Reading the interface between a nanobody and a protein-glutamate methylesterase

The starting design is a 118-residue nanobody that sits mainly against a helical patch on a protein-glutamate methylesterase from Fundidesulfovibrio. Structures and outcomes alike come from computation, so every gain, loss or preservation of binding is a prediction and not a measurement.

Target sequence: MTARRYPPILAVGASTGGPKAVADLLAGLPAGFPGAVLVAQHLDDAFSDNLADWLGLQSGLPVTLAREGDRLLPGRVYVARGGHHLVVNAVNTLSYSDEPAACAYRPCIDALFESLAASALRPGVAVLLTGMGADGAKGLLALRGKGWLTIAQDRASSTVYGMPKAARDLGAASLVLPLSAIAAQAAKHLPRT

Starting nanobody: QVQLQESGGGLVQPGGSLRLSCIASGRDLSDYSLGWFRQVPGKERTFVSGISQIRDKTYYVNSVKGRFTISRDRAKNTVYLQMNSLKPEDTAVYYCAAFDFASDEYYWGQGTQVTVSS

This is the structural model for those sequences.
């Protein structure tokens, strides 16, 4: 029996102040970073497609808007499109879902994180960055329960200390770090295979 | 800080055409992701079309795809919306928008009225 090999996963959720925070995190990743990076950013659907282009200019890694059926490839950054929830499906490719219908945000960060927690992928790193509200905190807790390294951005570096605070208060974060330290910690946890 | 000024709205019959313009001052439009939104009285502003900051990729809501074309003239610091095959459902105030990812802020024009009367 031959198991399918997948890259390590770095999953990132963000809201208010998120585009710059995500850009700074991506810029801090080392050359040859082995992971696939999944980004769920709360953003008006009108500008979500443009986020991938903008992040690509800030990053040393290829950044694309995630498409239905995309394979998880090393050293690639996949940005969720607006209007839908980005999830990892049962065959470990990227898909969009309209569930949960009640989530105020599309993409919903909890949907992405919970799909990863339910997957057969090896535990990776999940990061919840600056934003208002609590989206991502429950999903981060689920990932922690599955052996993922879970990181919340600290208060001092957050534009809005809502989502990371909710994750910390819920016991979802294994680490609380300044933004400037997150990339190095993720790279240390996800060495080349 | 960017300041946006729309023009080109008006009254048109169904099937007609209009070209909206949005001239920017204070800052170069190349610093922003740009779009057109519209608002019907009593409803929230909704996305119509956008053009990406660097590669000029264009985006359209499904209801206008194939009928509307967004473009920009970088030398004139202007973005355009060519609206063809207009329908009564296109009646709205149209707003030019610039979005700055670094600051997470929108900048809006004052709007221009488009009326498609049967």
């Amino acid at each position: 029996m031959t198991a399918r090999r997948y890259p390590p996963i770095l999953a990132v959720g963000a809201s208010t102040g998120g585009p710059k925070a995500v850009a700074d995190l991506l810029a801090g990743l080392p050359a040859g970073f082995p992971g696939a990076v999944l980004v769920a950013q709360h953003l008006d659907d009108a500008f979500s497609d443009n986020l991938a282009d903008w992040l690509g200019l800030q990053s040393g890694l290829p950044v694309t808007l995630a498409r239905e059926g995309d394979r998880l490839l090393p050293g690639r950054v996949y940005v969720a499109r607006g209007g839908h929830h980005l999830v990892v499906n049962a065959v470990n490719t990227l898909s969009y879902s309209d569930e949960p219908a009640a989530c105020a945000y599309r993409p919903c960060i909890d949907a992405l994180f919970e799909s990863l927690a339910a997957s057969a992928l090896r535990p990776g790193v999940a990061v919840l960055l600056t934003g208002m509200g609590a989206d991502g905190a429950k999903g981060l807790l689920a990932l922690r329960g599955k052996g993922w390294l879970t990181i919340a951005q600290d208060r001092a570096s957050s534009t809005v200390y809502g989502m990371p605070k909710a994750a910390r208060d819920l016991g979802a974060a294994s680490l609380v770090l300044p933004l400037s330290a997150i990339a190095a910690q993720a790279a240390k946890h996800l060495p080349r295979t | 800080q960017v300041q946006l000024q729309e023009s080109g709205g008006g009254l048109v019959q169904p099937g007609g055409s209009l070209r909206l313009s949005c001239i920017a001052s204070g800052r170069d439009l190349s610093d922003y992701s740009l779009g057109w939104f519209r608002q019907v009285p009593g409803k929230e502003r909704t996305f119509v079309s956008g053009i990406s900051q660097i590669r000029d990729k264009t985006y359209y809501v499904n209801s206008v795809k194939g009928r509307f074309t967004i473009s920009r003239d970088r030398a004139k610091n202007t973005v355009y919306l060519q609206m063809n095959s207009l329908k009564p459902e296109d009646t709205a105030v149209y707003y030019c928008a610039a979005f700055d990812f670094a600051s997470d802020e929108y900048y809006w024009g004052q709007g221009t009225q488009v009326t498609v009367s049967s």

Numbering is sequential along each chain. From the binder's CDR3, F99, F101 and Y106 gather around target F47, with F101 also reaching target P19, L43, N50, L51 and W54. In CDR2, I54 touches target L57, R55 and K57 form salt bridges with target D53, and Y59 rests on target D49. Binder S33 in CDR1 meets target F47 and N50, while framework residues F37 and F47 cover target A46.

Substitutions are always in the binder. Each variant is made from, and compared with, the best design so far, called the incumbent.

1. How does G35Y/F101G fare against the starting design? Result: It is predicted to bind worse and is set aside. Binder G35 only grazes target F47, whereas F101 lies among target P19, L43, F47, N50, L51 and W54. The variant cannot be placed reliably on the target. Removing the phenyl ring could leave a cavity and adding tyrosine could cause crowding, but the two effects cannot be separated.

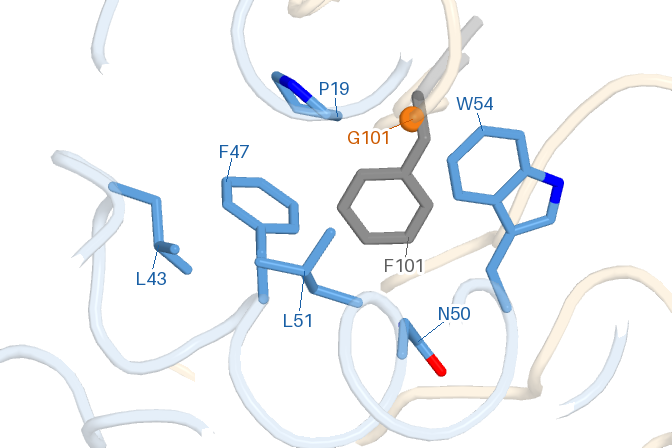
F101G is shown with target P19, L43, F47, N50, L51 and W54, with the old side chain gray, the new one orange and target residues blue. In every panel, a dashed line is a polar contact in that particular model; some don't hold up in repeat predictions, and the text doesn't count them.

2. What follows from F99K in CDR3? Result: The modelled interface improves, and this becomes the incumbent. Phenylalanine touches target L43 and F47, while lysine keeps only F47, presumably through its hydrocarbon stem. Binder S33 loses target F47, but binder D104 now rests on target G17 and P19. A more flexible side chain may let CDR3 settle differently.

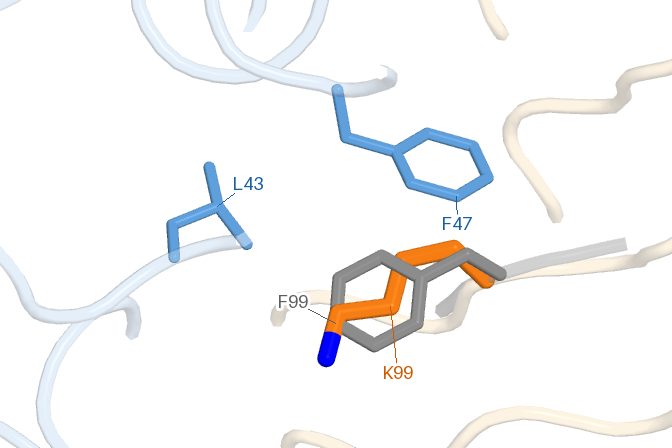
F99K is shown beside target L43 and F47.

3. What is the effect of F101L alone? Result: It is predicted to be severely damaging, so F101 stays. The ring's contacts, stretching from target P19 to W54, give way to a complex with no dependable arrangement. Leucine is also hydrophobic, which suggests that this site needs the size or flat shape of phenylalanine as well.

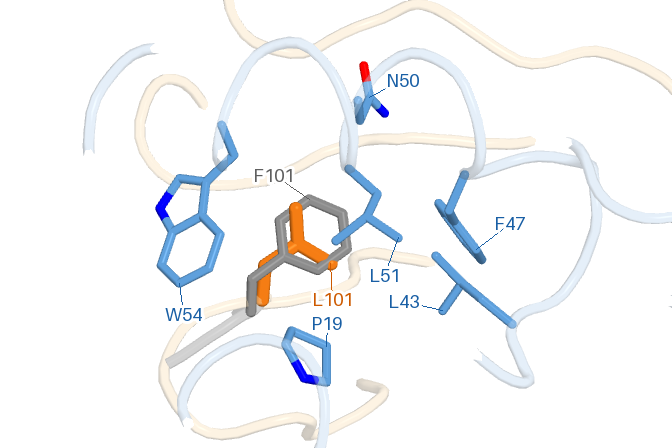
F101L is shown among target P19, L43, F47, N50, L51 and W54.

4. How does S33A/R55S compare with the incumbent? Result: The pair is predicted to be tolerated, with no clear gain, and is not kept. Binder S33 touches target N50, and alanine adds target F47. At binder position 55, a salt bridge to target D53 and contact with target L57 are exchanged for a hydrogen bond to D53. The combined outcome does not reveal what either substitution does separately.

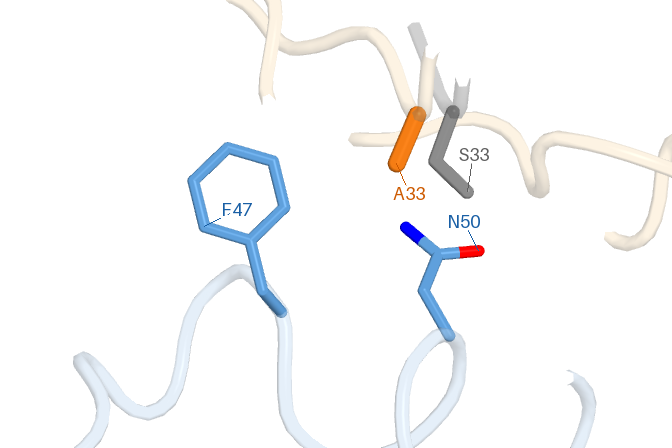
S33A is shown beside target F47 and N50.

5. What does R55S do by itself? Result: It scores about level with the incumbent, which stays. Serine again hydrogen-bonds to target D53 in place of the salt bridge and gives up target L57, while binder D104 loses target G17. The charge pair seems dispensable, perhaps because water competes well for such groups at a protein surface.

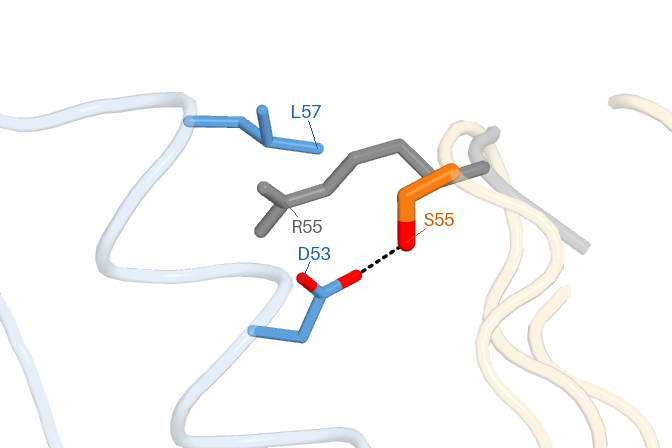
R55S is shown beside target D53 and L57.

6. What happens with K57L in CDR2? Result: The modelled interface is essentially as good as before, and K57 is retained. In this incumbent the lysine only brushes target D53, as does the leucine that replaces it. Binder S52 gains contact with D53. With so little engagement at position 57, there is probably little to lose by removing its charge.

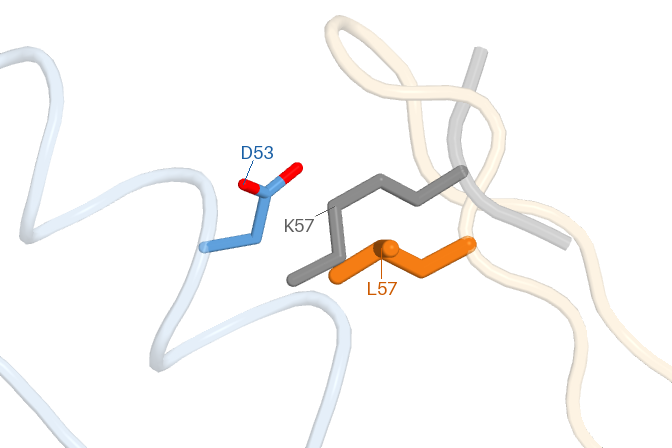
K57L is shown near target D53.

7. Where does L34T/F101M rank? Result: It scores below the incumbent and is dropped. Binder L34 has only marginal contact with target N50, while F101 fills the patch bounded by target P19, F47 and W54. The variant's placement is uncertain. Flexible methionine may be a poor stand-in for the ring, but position 34 usually faces the nanobody's core, so threonine could also contribute.

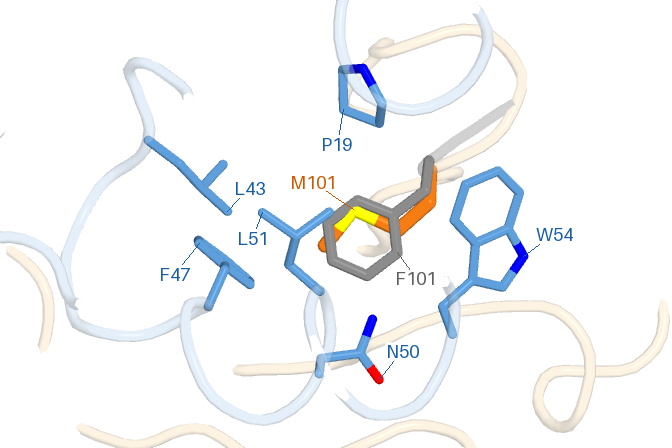
F101M is shown among target P19, L43, F47, N50, L51 and W54.

8. What comes of I54F/A102V? Result: The pair is predicted to be advantageous, and both substitutions carry forward. Binder I54 touches target L57, and phenylalanine adds target W54. Binder A102 is at the fringe of target K20 and W54, whereas valine rests against K20. Binder Q53 also gains a hydrogen bond to target W54, while S33 and S52 pick up target F47 and D53 respectively. Greater nonpolar coverage is a plausible explanation, though neither substitution can be credited individually.

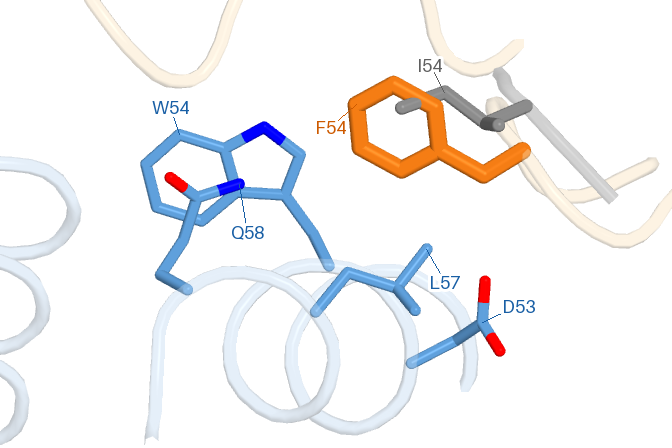
I54F is shown with target D53, W54, L57 and Q58.

9. How does the CDR2 pair Q53W/R55S perform? Result: It is predicted to bind better and becomes the incumbent. Binder Q53 hydrogen-bonds to target W54, but the tryptophan replacing it makes no consistent contact. Serine at 55 gives up the salt bridge and target L57, remaining only loosely near target D53. Elsewhere, binder D31 packs against and hydrogen-bonds to target W54, and binder S33 bonds to target N50. Binder S52 loses target D53, and F101 loses target L43. The benefit may be indirect, arising from a better seating of CDR1.

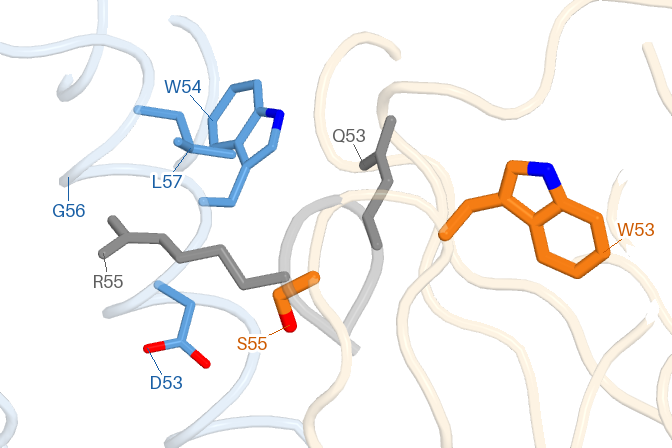
Q53W/R55S is shown with target D53, W54, G56 and L57.

10. What does the reversal V102A do? Result: It is predicted to be tolerated, and V102 stays. Valine lies against target K20 and W54, which alanine hardly reaches. These contacts appear to add little. That hints that I54F mattered more in variant 8, although the background has since changed.

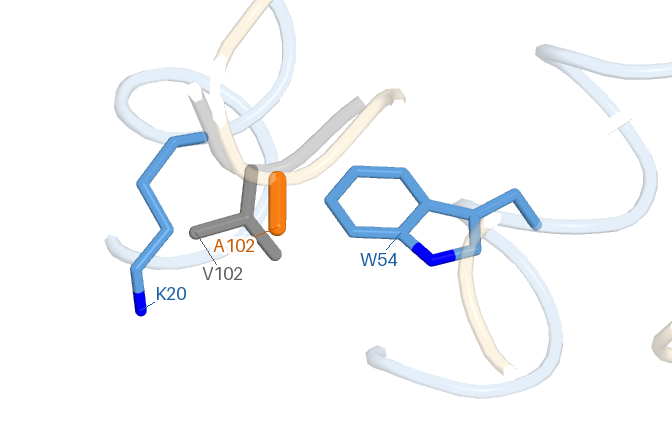
V102A is shown beside target K20 and W54.

11. How does the interface respond to D31Y in CDR1? Result: The modelled interface deteriorates sharply, so D31 remains. Aspartate packs against target W54 and hydrogen-bonds to it, while tyrosine scarcely touches it. Binder S33 loses target F47, binder F54 loses target N50, and binder Y59 loses its bond to target D53, although S52 gains one. A compact acceptor probably suits the indole NH of W54, with the bulkier ring disturbing neighbouring contacts.

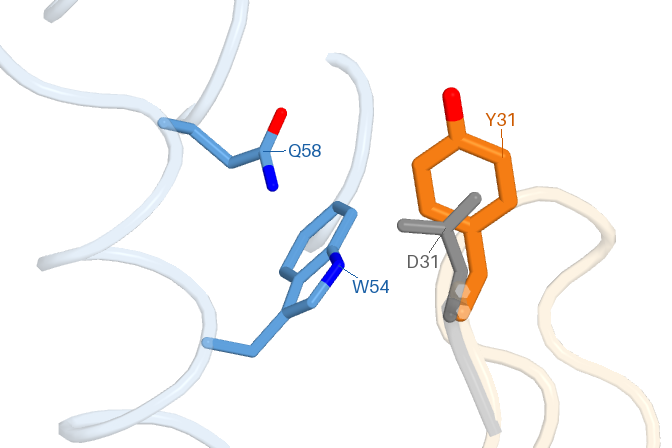
D31Y is shown with target W54 and Q58.

12. What is the outcome of S33K? Result: The variant is predicted to bind far worse and is discarded. Serine sits against target F47 and N50 and hydrogen-bonds to N50. With lysine, no trustworthy pose emerges. A long, charged side chain probably cannot fit where the two proteins approach so closely.

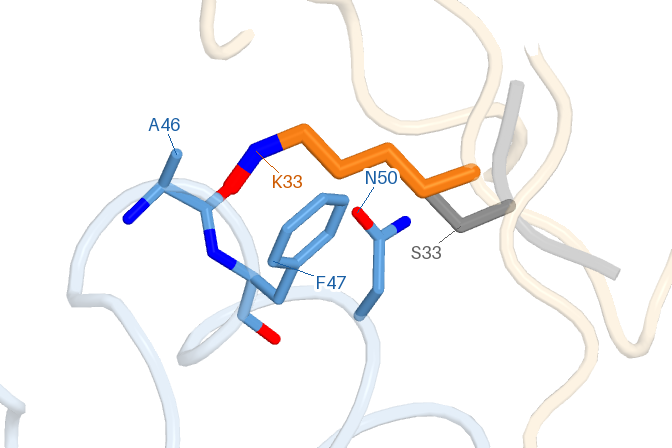
S33K is shown with target A46, F47 and N50.

13. And S33A on the present incumbent? Result: It scores far above the incumbent and replaces it. Alanine keeps contact with target F47 and N50 but gives up the hydrogen bond. Binder S52 now bonds to target N50 and D53, and binder F47 meets target F47, while binder F54 loses N50. A methyl group may suit this tight spot better than a hydroxyl. The same substitution brought no clear gain alongside R55S in variant 4, so its value seems to depend on the surrounding residues.

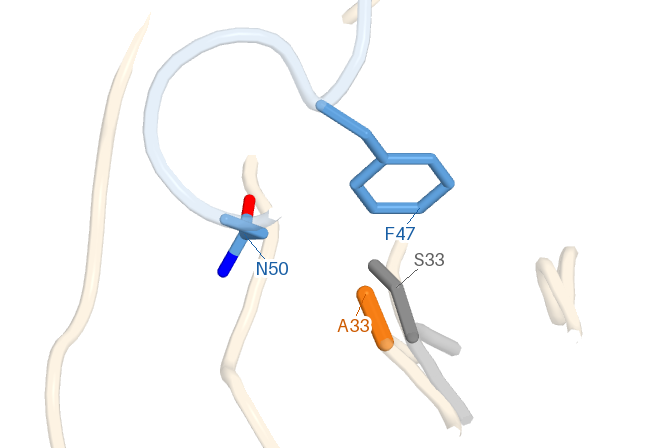
S33A is shown against target F47 and N50.

14. What does Y106T in CDR3 bring? Result: It is predicted to be advantageous and is carried forward. Tyrosine hydrogen-bonds to target D44 and leans on target F47, whereas threonine only skims F47. Binder F54 regains target N50, but the S52 hydrogen bonds and the contact between the two F47 residues disappear. These mostly lost contacts do not explain the gain.

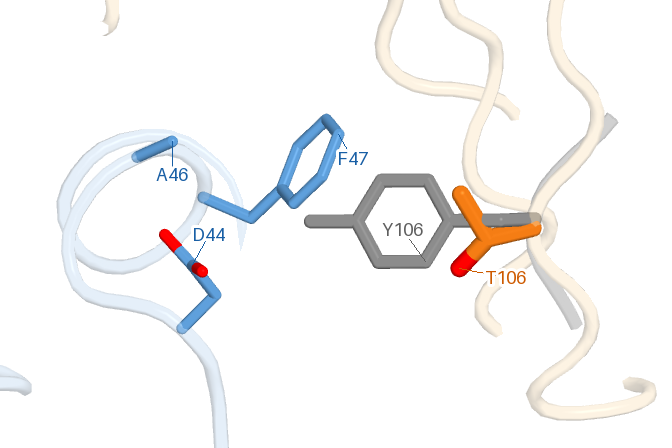
Y106T is shown with target D44, A46 and F47.

15. How does V102G compare? Result: Predicted binding is about unchanged, and the incumbent stands. Valine by now makes only glancing contact with target K20 and W54, as does glycine. Binder F101 recovers target L43. As with alanine, the side chain at 102 appears to matter little.

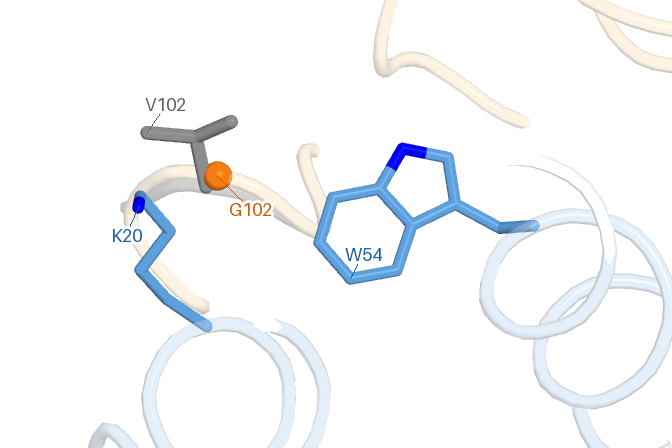
V102G is shown near target K20 and W54.

16. What follows from K99H? Result: It scores on a par with the incumbent, so K99 stays. Lysine touches target F47, and histidine adds target L43. The original phenylalanine also touched both, so reaching L43 seems to offer no advantage. Polar character may be what lysine and histidine usefully share.

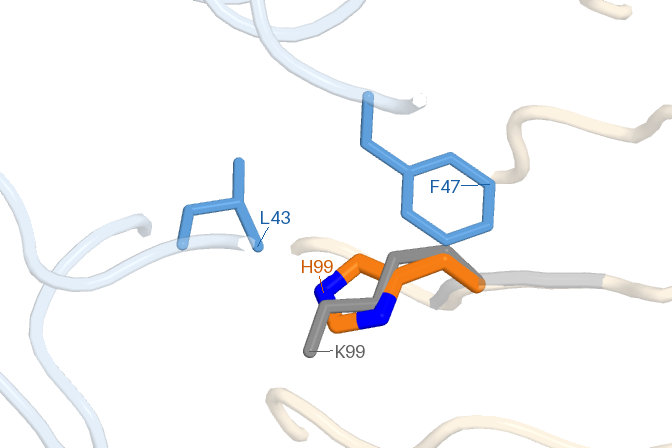
K99H is shown beside target L43 and F47.

17. What is the effect of F54L in CDR2? Result: It is predicted to be tolerated, without displacing the incumbent. Phenylalanine spans target N50, D53, W54 and L57, while leucine holds no lasting contact. Binder S52 gains hydrogen bonds to target N50 and D53, and S55 gains one to D53, while Y59 loses its own. These new bonds may compensate, and the ring looks replaceable in this background.

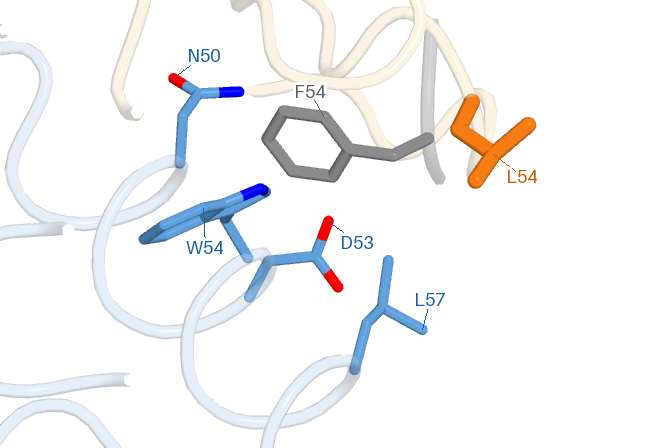
F54L is shown with target N50, D53, W54 and L57.

18. How does I51Y/T106I fare? Result: The modelled interface deteriorates, and neither substitution is kept. Binder position 51 stays at the margin of target N50 with either side chain, while isoleucine at 106 makes fuller contact with target F47 than threonine does. Binder S52 and S55 gain hydrogen bonds, but D31 lets go of target W54 and binder F54 loses target N50. The lost D31 interaction echoes variant 11 and may explain the decline, though either substitution could be responsible.

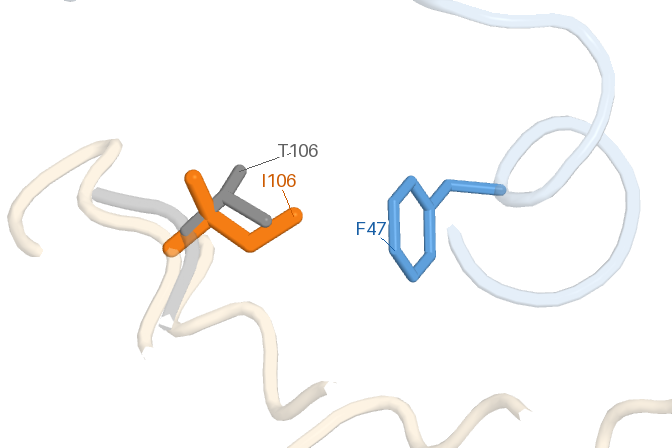
T106I is shown beside target F47.

The best design overall is variant 14, which carries S33A/Q53W/I54F/R55S/F99K/A102V/Y106T. It is predicted to bind far better than the starting design, and its interface is modelled with confidence.

Final nanobody: QVQLQESGGGLVQPGGSLRLSCIASGRDLSDYALGWFRQVPGKERTFVSGISWFSDKTYYVNSVKGRFTISRDRAKNTVYLQMNSLKPEDTAVYYCAAKDFVSDETYWGQGTQVTVSS

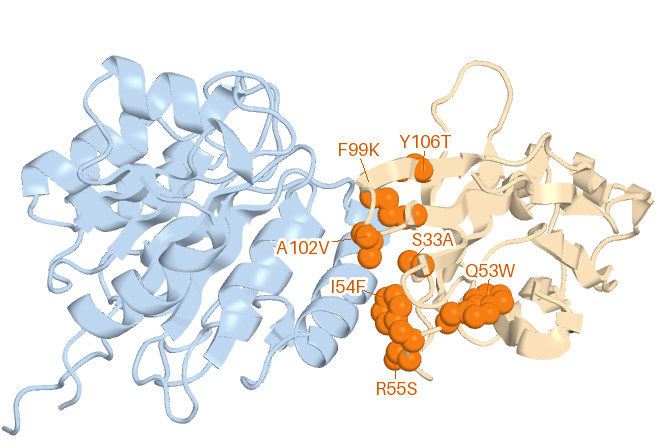
The whole final complex is shown with the target pale blue, the binder pale orange and side chains that differ from the start as orange spheres.

For this target, the predictions favor a binder that covers the helical face bearing F47, N50 and W54. They favor phenylalanine at binder position 101, against target P19, N50, L51 and W54, since every variant replacing it scores lower. Position 33 does best with a small side chain, alanine in the final setting, against target F47 and N50. Position 31 favors a compact hydrogen-bond acceptor, aspartate here, for target W54. Around these, binder F37 and F47 cover target A46, Y59 meets target D49 and D53, and D104 bonds to the backbone of target G17, although none of these binder residues is tested by substitution.

Lysine or histidine suits binder position 99, and threonine is preferred to tyrosine at 106. Positions 54, 55, 57 and 102 accept the alternatives tried, and a salt bridge from position 55 to target D53 appears optional. The predictions argue against replacing the ring at 101, putting a long charged side chain at 33, or making changes that pull D31 away from target W54.